Designing a minibinder against a GST C-terminal domain-containing protein

The target is a GST C-terminal domain-containing protein from Alphaproteobacteria.

Target sequence: MNNGVYRAGFATTQQAYEDAFDQLFDALDTLEARLGRSRYLLGDRVTEADWRLFTTLVRFDAVYHGHFKTNLHRIEDYPNLSNYVRDLYQVAGVAETVSLWHIKQHYYVSQRTINPTQIVPKGGEPDFARAHDRDHVTLRAAG

Starting binder sequence: SKKKAKKRLESFLKEIESKMEEIKNSDDEEELFEAADILEDKFLRIVFGKGKGLISKEMKNKVFKLVHTYSRGSYGYFPPLYKLAKEILEKLQ

The two are predicted to dock like this:
Amino acid sequence: MNNGVYRAGFATTQQAYEDAFDQLFDALDTLEARLGRSRYLLGDRVTEADWRLFTTLVRFDAVYHGHFKTNLHRIEDYPNLSNYVRDLYQVAGVAETVSLWHIKQHYYVSQRTINPTQIVPKGGEPDFARAHDRDHVTLRAAG
Amino acid sequence: SKKKAKKRLESFLKEIESKMEEIKNSDDEEELFEAADILEDKFLRIVFGKGKGLISKEMKNKVFKLVHTYSRGSYGYFPPLYKLAKEILEKLQ
């Protein structure tokens, strides 16, 4: 997942960018479908896989979408992925570890190759504290 | 196990030390991003995988704050990561 976003963002040819872009959104579409059938990536319990994916998803709309030009969809445009991010954000202790202001400053100000003007976009910040629907996702294939 | 988690952290500390020396003067944002992504993935597999029951809630929250705040395309990501991994290893002693 992280590989796809930075391959798109640091691409120096149109074709390399478009290839990375297509692969990324194919992967997001696959994850969206999976999270319609399972509350977490590996079932009904949070694992390290979820926390690894969370690090990418929490930055996506605020940074990756604009900065790396991965702009087909926001995570907020995906019903299951957006609710999944909110579910994880709302685990006790997690919200206080996320600062979209700091994340945006670190990327937009520091990566001058991609953003030479160092202008930080004013928008792109989802409300991770709003309610999610993940309590009702039922595992169908758990053996 | 505690022994497996300690061994993985010791190996991780050697790896990050070597990487930090290799890249300490780099301004190649893509190189820095890739190195951070690889090391972060390994670290999270230890903390939330093999070390899950052995690492305190306080330490896990420090891990979250680190990985949610810093840009992966900056050298400034690596010294805090090293320091936190070292702190966790010390608490497992």
């Amino acid at each position: 997942m992280n590989n796809g976003v930075y391959r798109a963002g640091f691409a120096t040819t149109q074709q390399a960018y478009e290839d990375a872009f297509d692969q990324l959104f194919d992967a997001l579409d696959t994850l969206e479908a999976r999270l319609g059938r399972s509350r977490y990536l590996l079932g009904d319990r949070v694992t390290e896989a979820d926390w690894r994916l969370f690090t990418t998803l929490v930055r996506f709309d605020a940074v990756y979408h604009g900065h790396f030009k991965t702009n087909l969809h926001r995570i907020e445009d995906y019903p299951n992925l957006s609710n999944y991010v909110r579910d994880l954000y709302q685990v006790a202790g997690v919200a206080e570890t996320v600062s979209l202001w700091h994340i945006k400053q670190h990327y937009y100000v520091s990566q001058r190759t991609i953003n030479p003007t160092q202008i930080v976009p004013k928008g792109g910040e989802p409300d991770f504290a709003r309610a999610h629907d993940r309590d009702h996702v039922t595992l169908r294939a758990a053996g | 196990s505690k022994k497996k988690a300690k061994k993985r952290l010791e190996s991780f500390l050697k790896e990050i030390e070597s990487k930090m020396e290799e890249i300490k003067n780099s301004d190649d944002e893509e190189e820095l991003f890739e190195a951070a992504d690889i090391l972060e993935d390994k670290f999270l597999r230890i903390v939330f995988g093999k070390g899950k029951g052995l690492i305190s809630k306080e330490m896990k929250n420090k891990v979250f704050k680190l990985v949610h705040t810093y840009s992966r395309g900056s050298y400034g990501y690596f010294p805090p990561l090293y320091k936190l991994a070292k702190e966790i290893l010390e608490k497992l002693q």

All structures and binding outcomes here are computed predictions, not measurements.

1. The first step mutates binder Phe33 to Gly and Asn61 to Leu. Phe33, in helix 2, rests against target Tyr6, Phe68 and Tyr107, while Asn61, in helix 3, grazes target Gly93, Glu96 and Thr97. What is the net effect on binding? Result: no net effect is predicted, so the starting design remains the parent, the best design so far. Gly33 keeps only a faint contact with target Tyr6, and Leu61 settles against target Gly93 and Thr97. Either the ring is dispensable or gains elsewhere offset its removal.

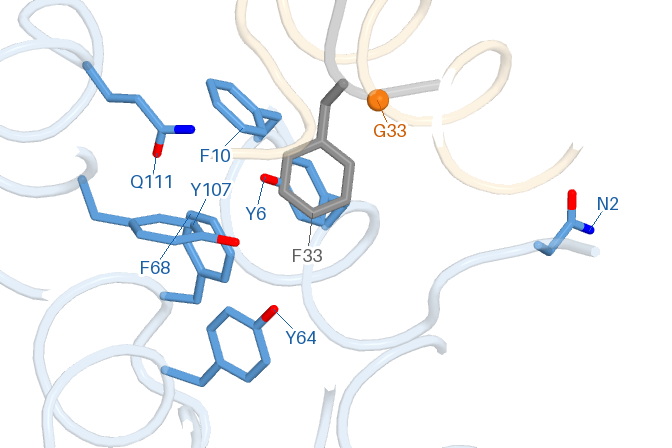
Phe33 to Gly near target Tyr6, Phe68 and Tyr107, with the old side chain gray, the new residue orange and the target's residues blue. Only one of the repeated predictions is pictured each time, with dashes for its possible hydrogen bonds; only those that persist from model to model count as bonds in the text.

2. This step mutates binder Glu40 to Arg, Leu44 to Asn, Lys65 to Glu and Ser71 to Tyr. On the target, Glu40 grazes Thr55, Leu44 meets Arg52 and Lys65 meets Thr97. Loop residue Ser71 lies against target His106 and Tyr107 and hydrogen-bonds to Gln111. Is the variant a downgrade from the parent? Result: yes, a large predicted downgrade. The binder can no longer be placed reliably. Crowding at position 71 or repulsion between Arg40 and target Arg52 could contribute, but neither is tested alone.

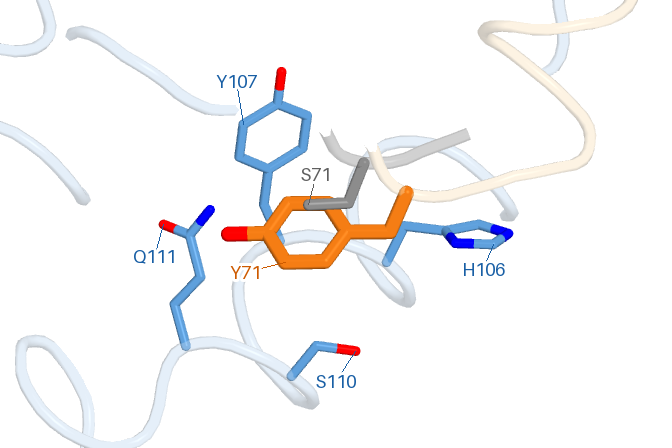
Ser71 to Tyr, overlaid on the parent's pose, near target His106, Tyr107 and Gln111.

3. Binder Arg45, in helix 2, lies against target Arg52 despite their shared positive charge. What does Arg45 to Lys do to the strength of the complex? Result: it is predicted to weaken it. Lysine keeps the same contact and the same charge pairing, so the contacts do not explain the loss.

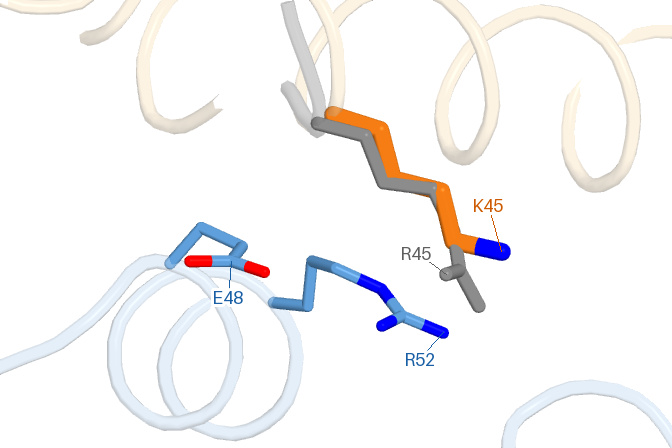
Arg45 to Lys beside target Glu48 and Arg52.

4. Binder Leu44, also in helix 2, leans on target Arg52. What is the net effect of Leu44 to Tyr? Result: a net gain in predicted binding, and this variant becomes the parent. Tyr44 reaches target Trp51 as well as Arg52, and binder Asp37 gains a salt bridge to Arg52, although binder Phe33 loses target Phe68 and Tyr107. The broader side chain may cover the Trp51 and Arg52 surface more fully.

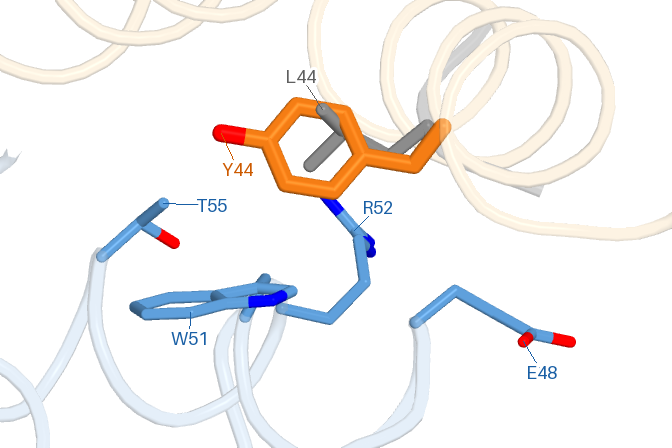
Leu44 to Tyr among target Glu48, Trp51, Arg52 and Thr55.

5. This step mutates binder Glu40 to Leu, Phe48 to Glu, Lys57 to Val and Thr69 to Ile. Glu40 has no stable partner, Phe48 sits against target Glu48 and Trp51, Lys57 grazes target Ala92, and Thr69 skims the target around His102. Should this count as a downgrade? Result: yes, a severe one in the prediction. No dependable binding arrangement emerges. Replacing a ring with a carboxylate beside target Glu48 is a plausible cause, though the other mutations may share the blame.

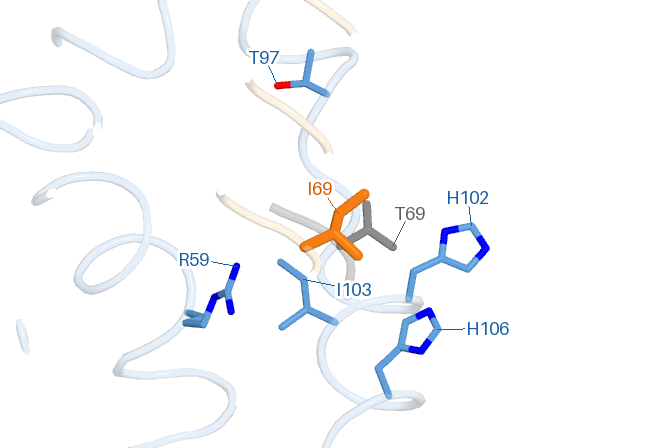
Thr69 to Ile, overlaid on the parent's pose, near target Thr97, His102 and Ile103.

6. Next come binder Phe33 to Leu, Glu40 to Asn, Tyr70 to Arg and Arg72 to Tyr. Phe33 contacts target Asn2 and Tyr6, and Glu40 lacks a steady partner. In the loop, Tyr70 rests on target His106, and Arg72 hydrogen-bonds to target Tyr64 near Arg59. What happens to the strength of the complex? Result: it is predicted to fall sharply. The binder's placement becomes uncertain, and no single mutation can be held responsible.

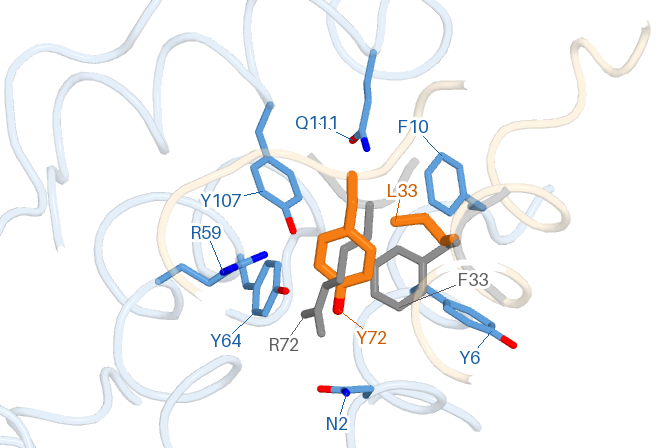
Arg72 to Tyr and Phe33 to Leu, overlaid on the parent's pose, near target Asn2, Tyr6, Arg59 and Tyr64.

7. This step mutates binder Glu29 to Val, Asp41 to Ser, Lys57 to Glu and Tyr70 to His. On the target, Glu29 meets Phe10, Asp41 forms a salt bridge with Arg52, Lys57 brushes Ala92 and Tyr70 meets His106. What is the net effect on binding? Result: a large net loss is predicted. The model finds no convincing way to seat the binder. Serine cannot form the salt bridge, which may be part of the reason.

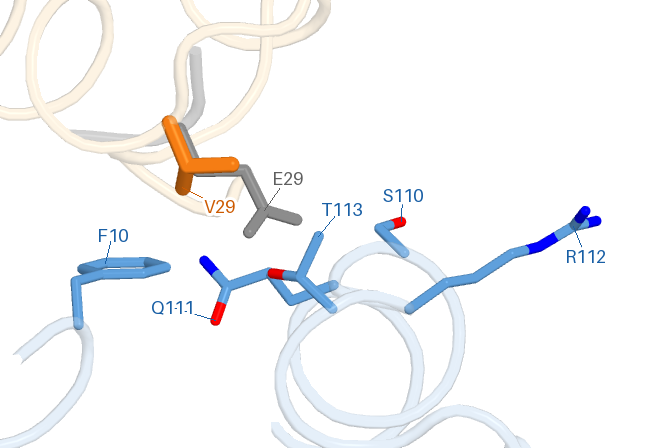
Glu29 to Val, overlaid on the parent's pose, near target Phe10, Gln111 and Arg112.

8. Binder Lys57, in helix 3, makes only glancing contact with target Ala92. Is Lys57 to Ile a downgrade from the parent? Result: yes, a large predicted downgrade. Ile57 has no lasting target contact. Binder Tyr44 gains a hydrogen bond to target Thr55, but binder Phe64 and His68 lose packing against target Val94 and Thr97, respectively. The contacts at position 57 explain little; perhaps the beta-branched side chain disturbs how helix 3 sits.

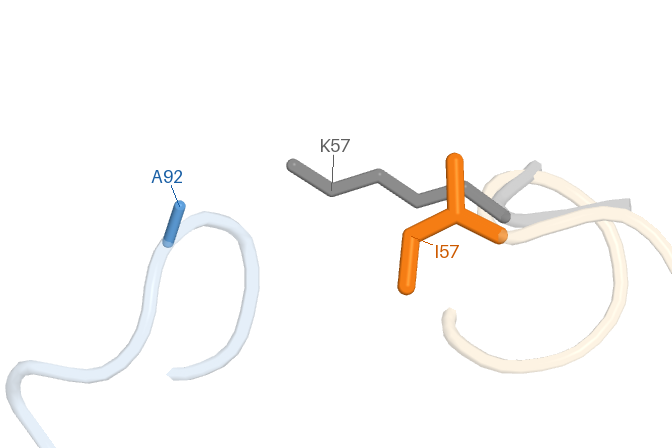
Lys57 to Ile near target Ala92.

9. Binder Asp37 hydrogen-bonds to target Asn2 and pairs with Arg52, while binder Phe48 covers target Glu48 and Trp51. What do Asp37 to Glu and Phe48 to Lys do to the strength of the complex? Result: they are predicted to weaken it greatly. There is no trustworthy structure to inspect. The longer acid may fit poorly, and any attraction between lysine and target Glu48 may fail to replace the ring's packing.

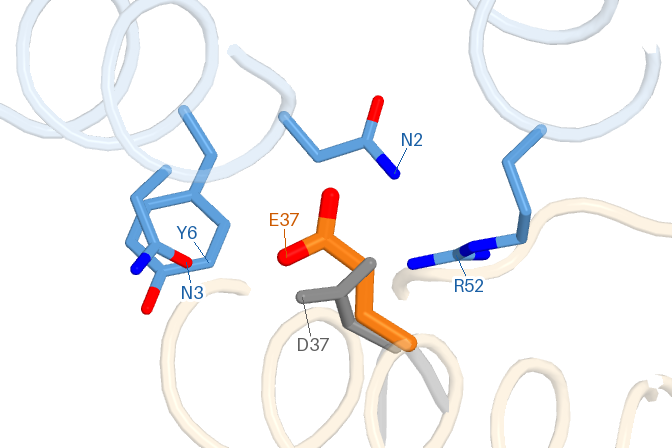
Asp37 to Glu, overlaid on the parent's pose, near target Asn2 and Arg52.

10. Binder Gly73, in the loop after helix 3, has no consistent contact with the target. What is the net effect of Gly73 to Lys? Result: a large net loss in predicted binding. The binder no longer takes a well-defined position. Glycine allows tight approaches and unusual backbone angles, and this loop may need either.

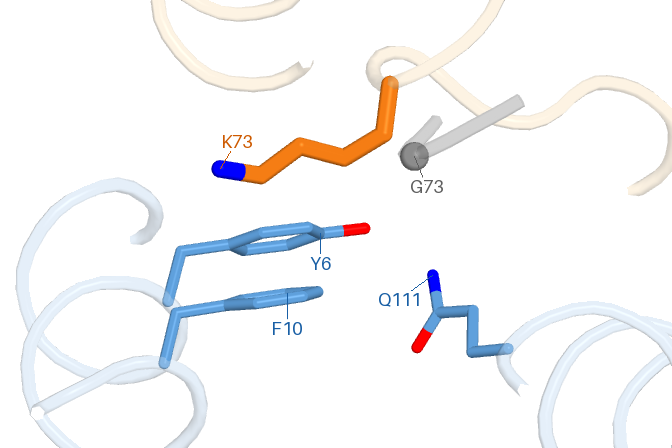
Gly73 to Lys near target Tyr6, Phe10 and Gln111.

11. This step mutates binder Phe48 to Tyr and Lys57 to Ile. Phe48 lies on target Glu48 and Trp51, and Lys57 just reaches target Ala92. Should the pair be considered a downgrade? Result: yes, a steep predicted downgrade, with no reliable placement. Lys57 to Ile is very costly alone in step 8, so the effect of the added hydroxyl at position 48 remains unknown.

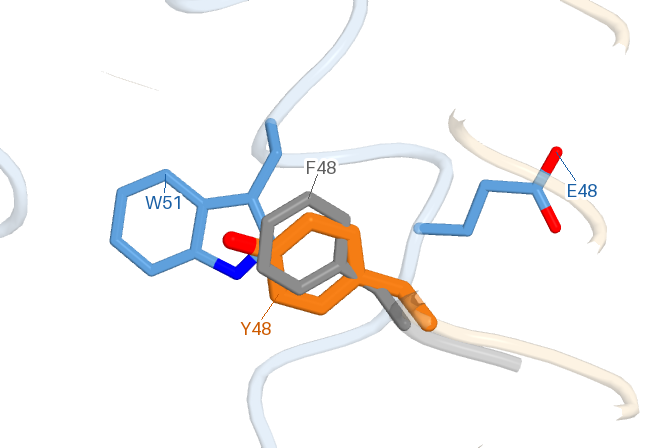
Phe48 to Tyr beside target Glu48 and Trp51.

12. Binder Glu30, in helix 2, lightly touches target Tyr6, Arg7 and Phe10. Binder Thr69, at the end of helix 3, skims target Arg59, Thr97, His102, Ile103 and His106. What do Glu30 to Tyr and Thr69 to Asn do to the complex? Result: they are predicted to strengthen it, and both join Tyr44 in the parent. Tyr30 packs against target Tyr6, Arg7 and Phe10 and hydrogen-bonds to Asn3. Asn69 hydrogen-bonds to the target backbone at Thr97 and Ser99 and nestles against His102 and Ile103. Both firm up loose contacts, so either or both may account for the gain.

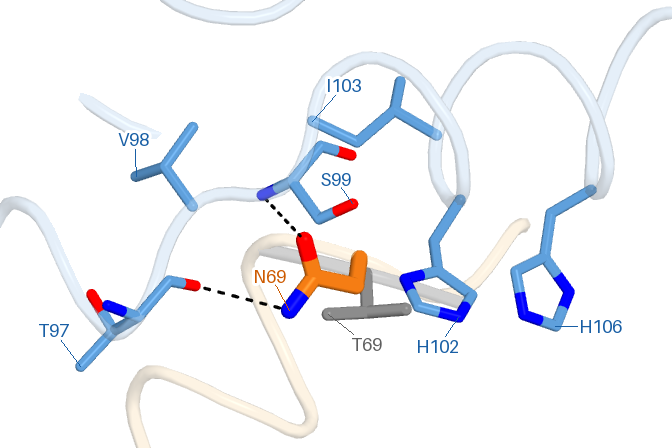
Thr69 to Asn among target Thr97, Ser99, His102 and Ile103.

13. Binder Asp37, in helix 2, still has its hydrogen bond to target Asn2 and salt bridge to Arg52. What is the net effect of Asp37 to Ser? Result: a large net loss is predicted. Ser37 only grazes target Asn2 and Asn3, while binder Tyr30 loses its bond to target Asn3 and binder Phe48 its packing against target Trp51. Serine is probably too short to serve both partners, and it offers Arg52 no charge.

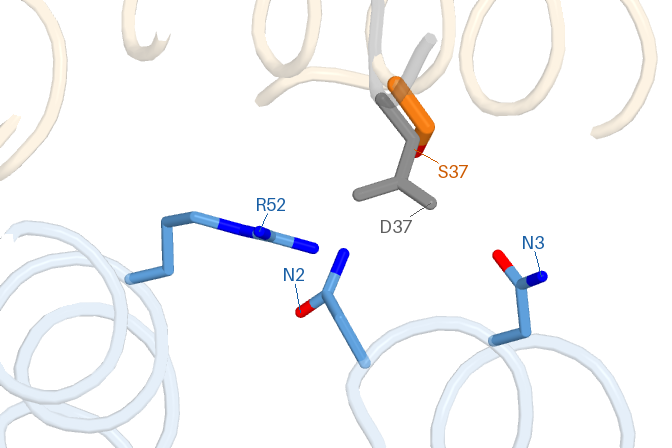
Asp37 to Ser near target Asn2, Asn3 and Arg52.

14. Binder Val67, in helix 3, sits against target Thr55. Is Val67 to Tyr a downgrade from the parent? Result: yes, predicted binding is far poorer. Tyr67 makes a backbone hydrogen bond to target Arg59 but gives up the Thr55 packing, and binder Asp37 loses its bond to target Asn2. The ring is probably too bulky for this site.

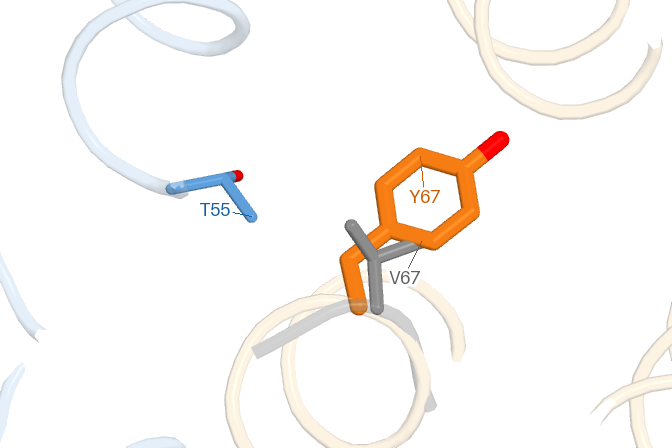
Val67 to Tyr beside target Thr55.

15. In the current parent, binder Arg45 only brushes target Glu48. What does Arg45 to Lys do to the strength of this complex? Result: nothing notable is predicted, and the parent stays. Lys45 brushes the same residue. The contrast with step 3 suggests that this mutation's cost depends on its surroundings, as position 45 no longer lies against target Arg52.

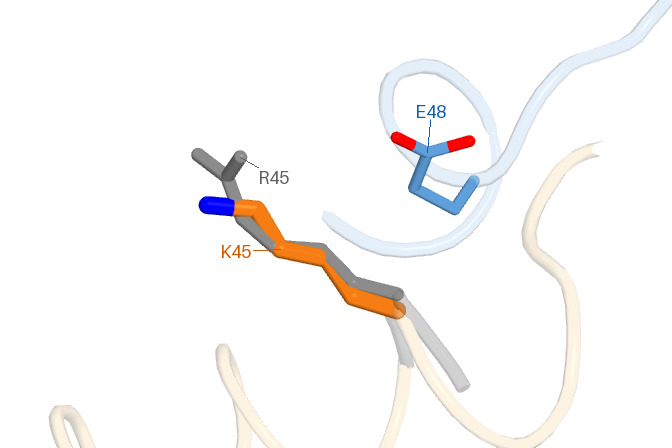
Arg45 to Lys near target Glu48.

16. This step mutates binder Tyr44 to Ile, Arg45 to Lys, His68 to Asn and Arg72 to Leu. Tyr44 covers target Trp51 and Arg52, and Arg45 grazes target Glu48. His68 contacts target Phe54, Thr97 and Val98, hydrogen-bonding to Thr97, and Arg72 lies near target Arg59. What is the net effect on binding? Result: a net gain is predicted, and all four mutations are kept. Ile44 rests on target Glu48 and Arg52, Lys45 stays peripheral, and Asn68 keeps the hydrogen bond and the Phe54 and Val98 packing. Binder Leu72 and Gly73 gain backbone hydrogen bonds to target Tyr6. Relieving repulsion near target Arg59 may help the loop settle, but that effect is not isolated.

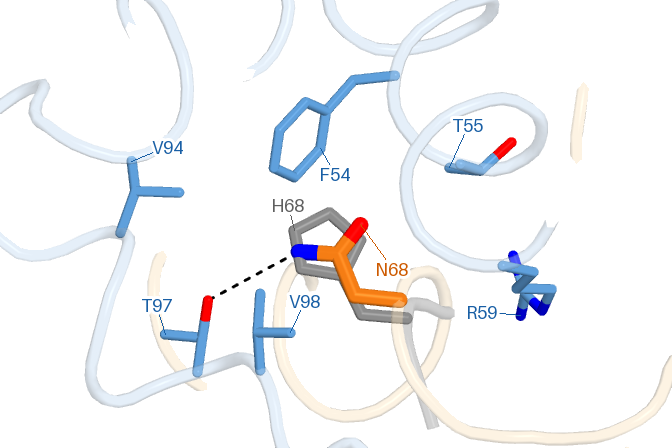
His68 to Asn among target Phe54, Thr97 and Val98.

The best design overall comes from step 16 and is predicted to bind far better than the start, with a confidently modelled interface. It carries Glu30 to Tyr, Leu44 to Ile, Arg45 to Lys, His68 to Asn, Thr69 to Asn and Arg72 to Leu.

Final binder sequence: SKKKAKKRLESFLKEIESKMEEIKNSDDEYELFEAADILEDKFIKIVFGKGKGLISKEMKNKVFKLVNNYSLGSYGYFPPLYKLAKEILEKLQ

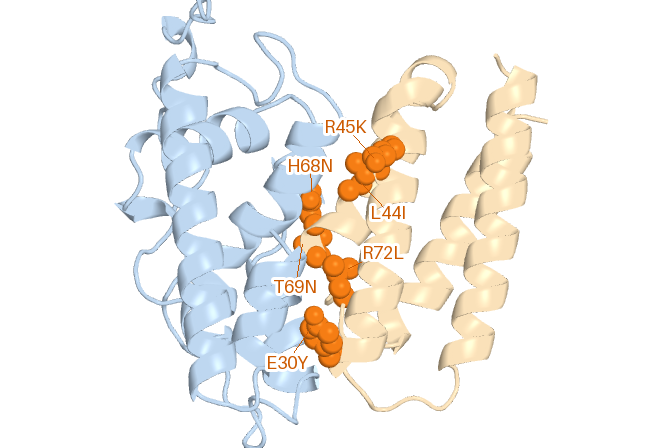
The final complex, with the target pale blue, the binder pale orange and side chains that differ from the start as orange spheres.

Along binder helix 2, the predictions favor acids around target Arg52. Asp37, Glu40 and Asp41 all form salt bridges with it, and Asp37 has the most direct support. Packing residues flank these acids: aromatic Tyr30 on target Tyr6, Arg7 and Phe10, a bulky Ile or Tyr at position 44 on Arg52, and aromatic Phe48 on target Glu48 and Trp51.

In helix 3 and the following loop, the favored design places Phe64 against target Trp51, Val94 and Thr97, and compact Val67 against target Thr55. Small polar side chains supply hydrogen bonds, from Asn68 and Asn69 to the target around Thr97 and from Ser71 to target Gln111. Binder Tyr70 covers target His106, and uncharged Leu72 and Gly73 offer their backbone to target Tyr6.

The predictions argue against Ser at binder position 37, Ile at 57, Tyr at 67 and Lys at 73, even though positions 57 and 73 have little target contact when mutated. Charged residues at binder position 48 also look risky, though they are tested only alongside other mutations.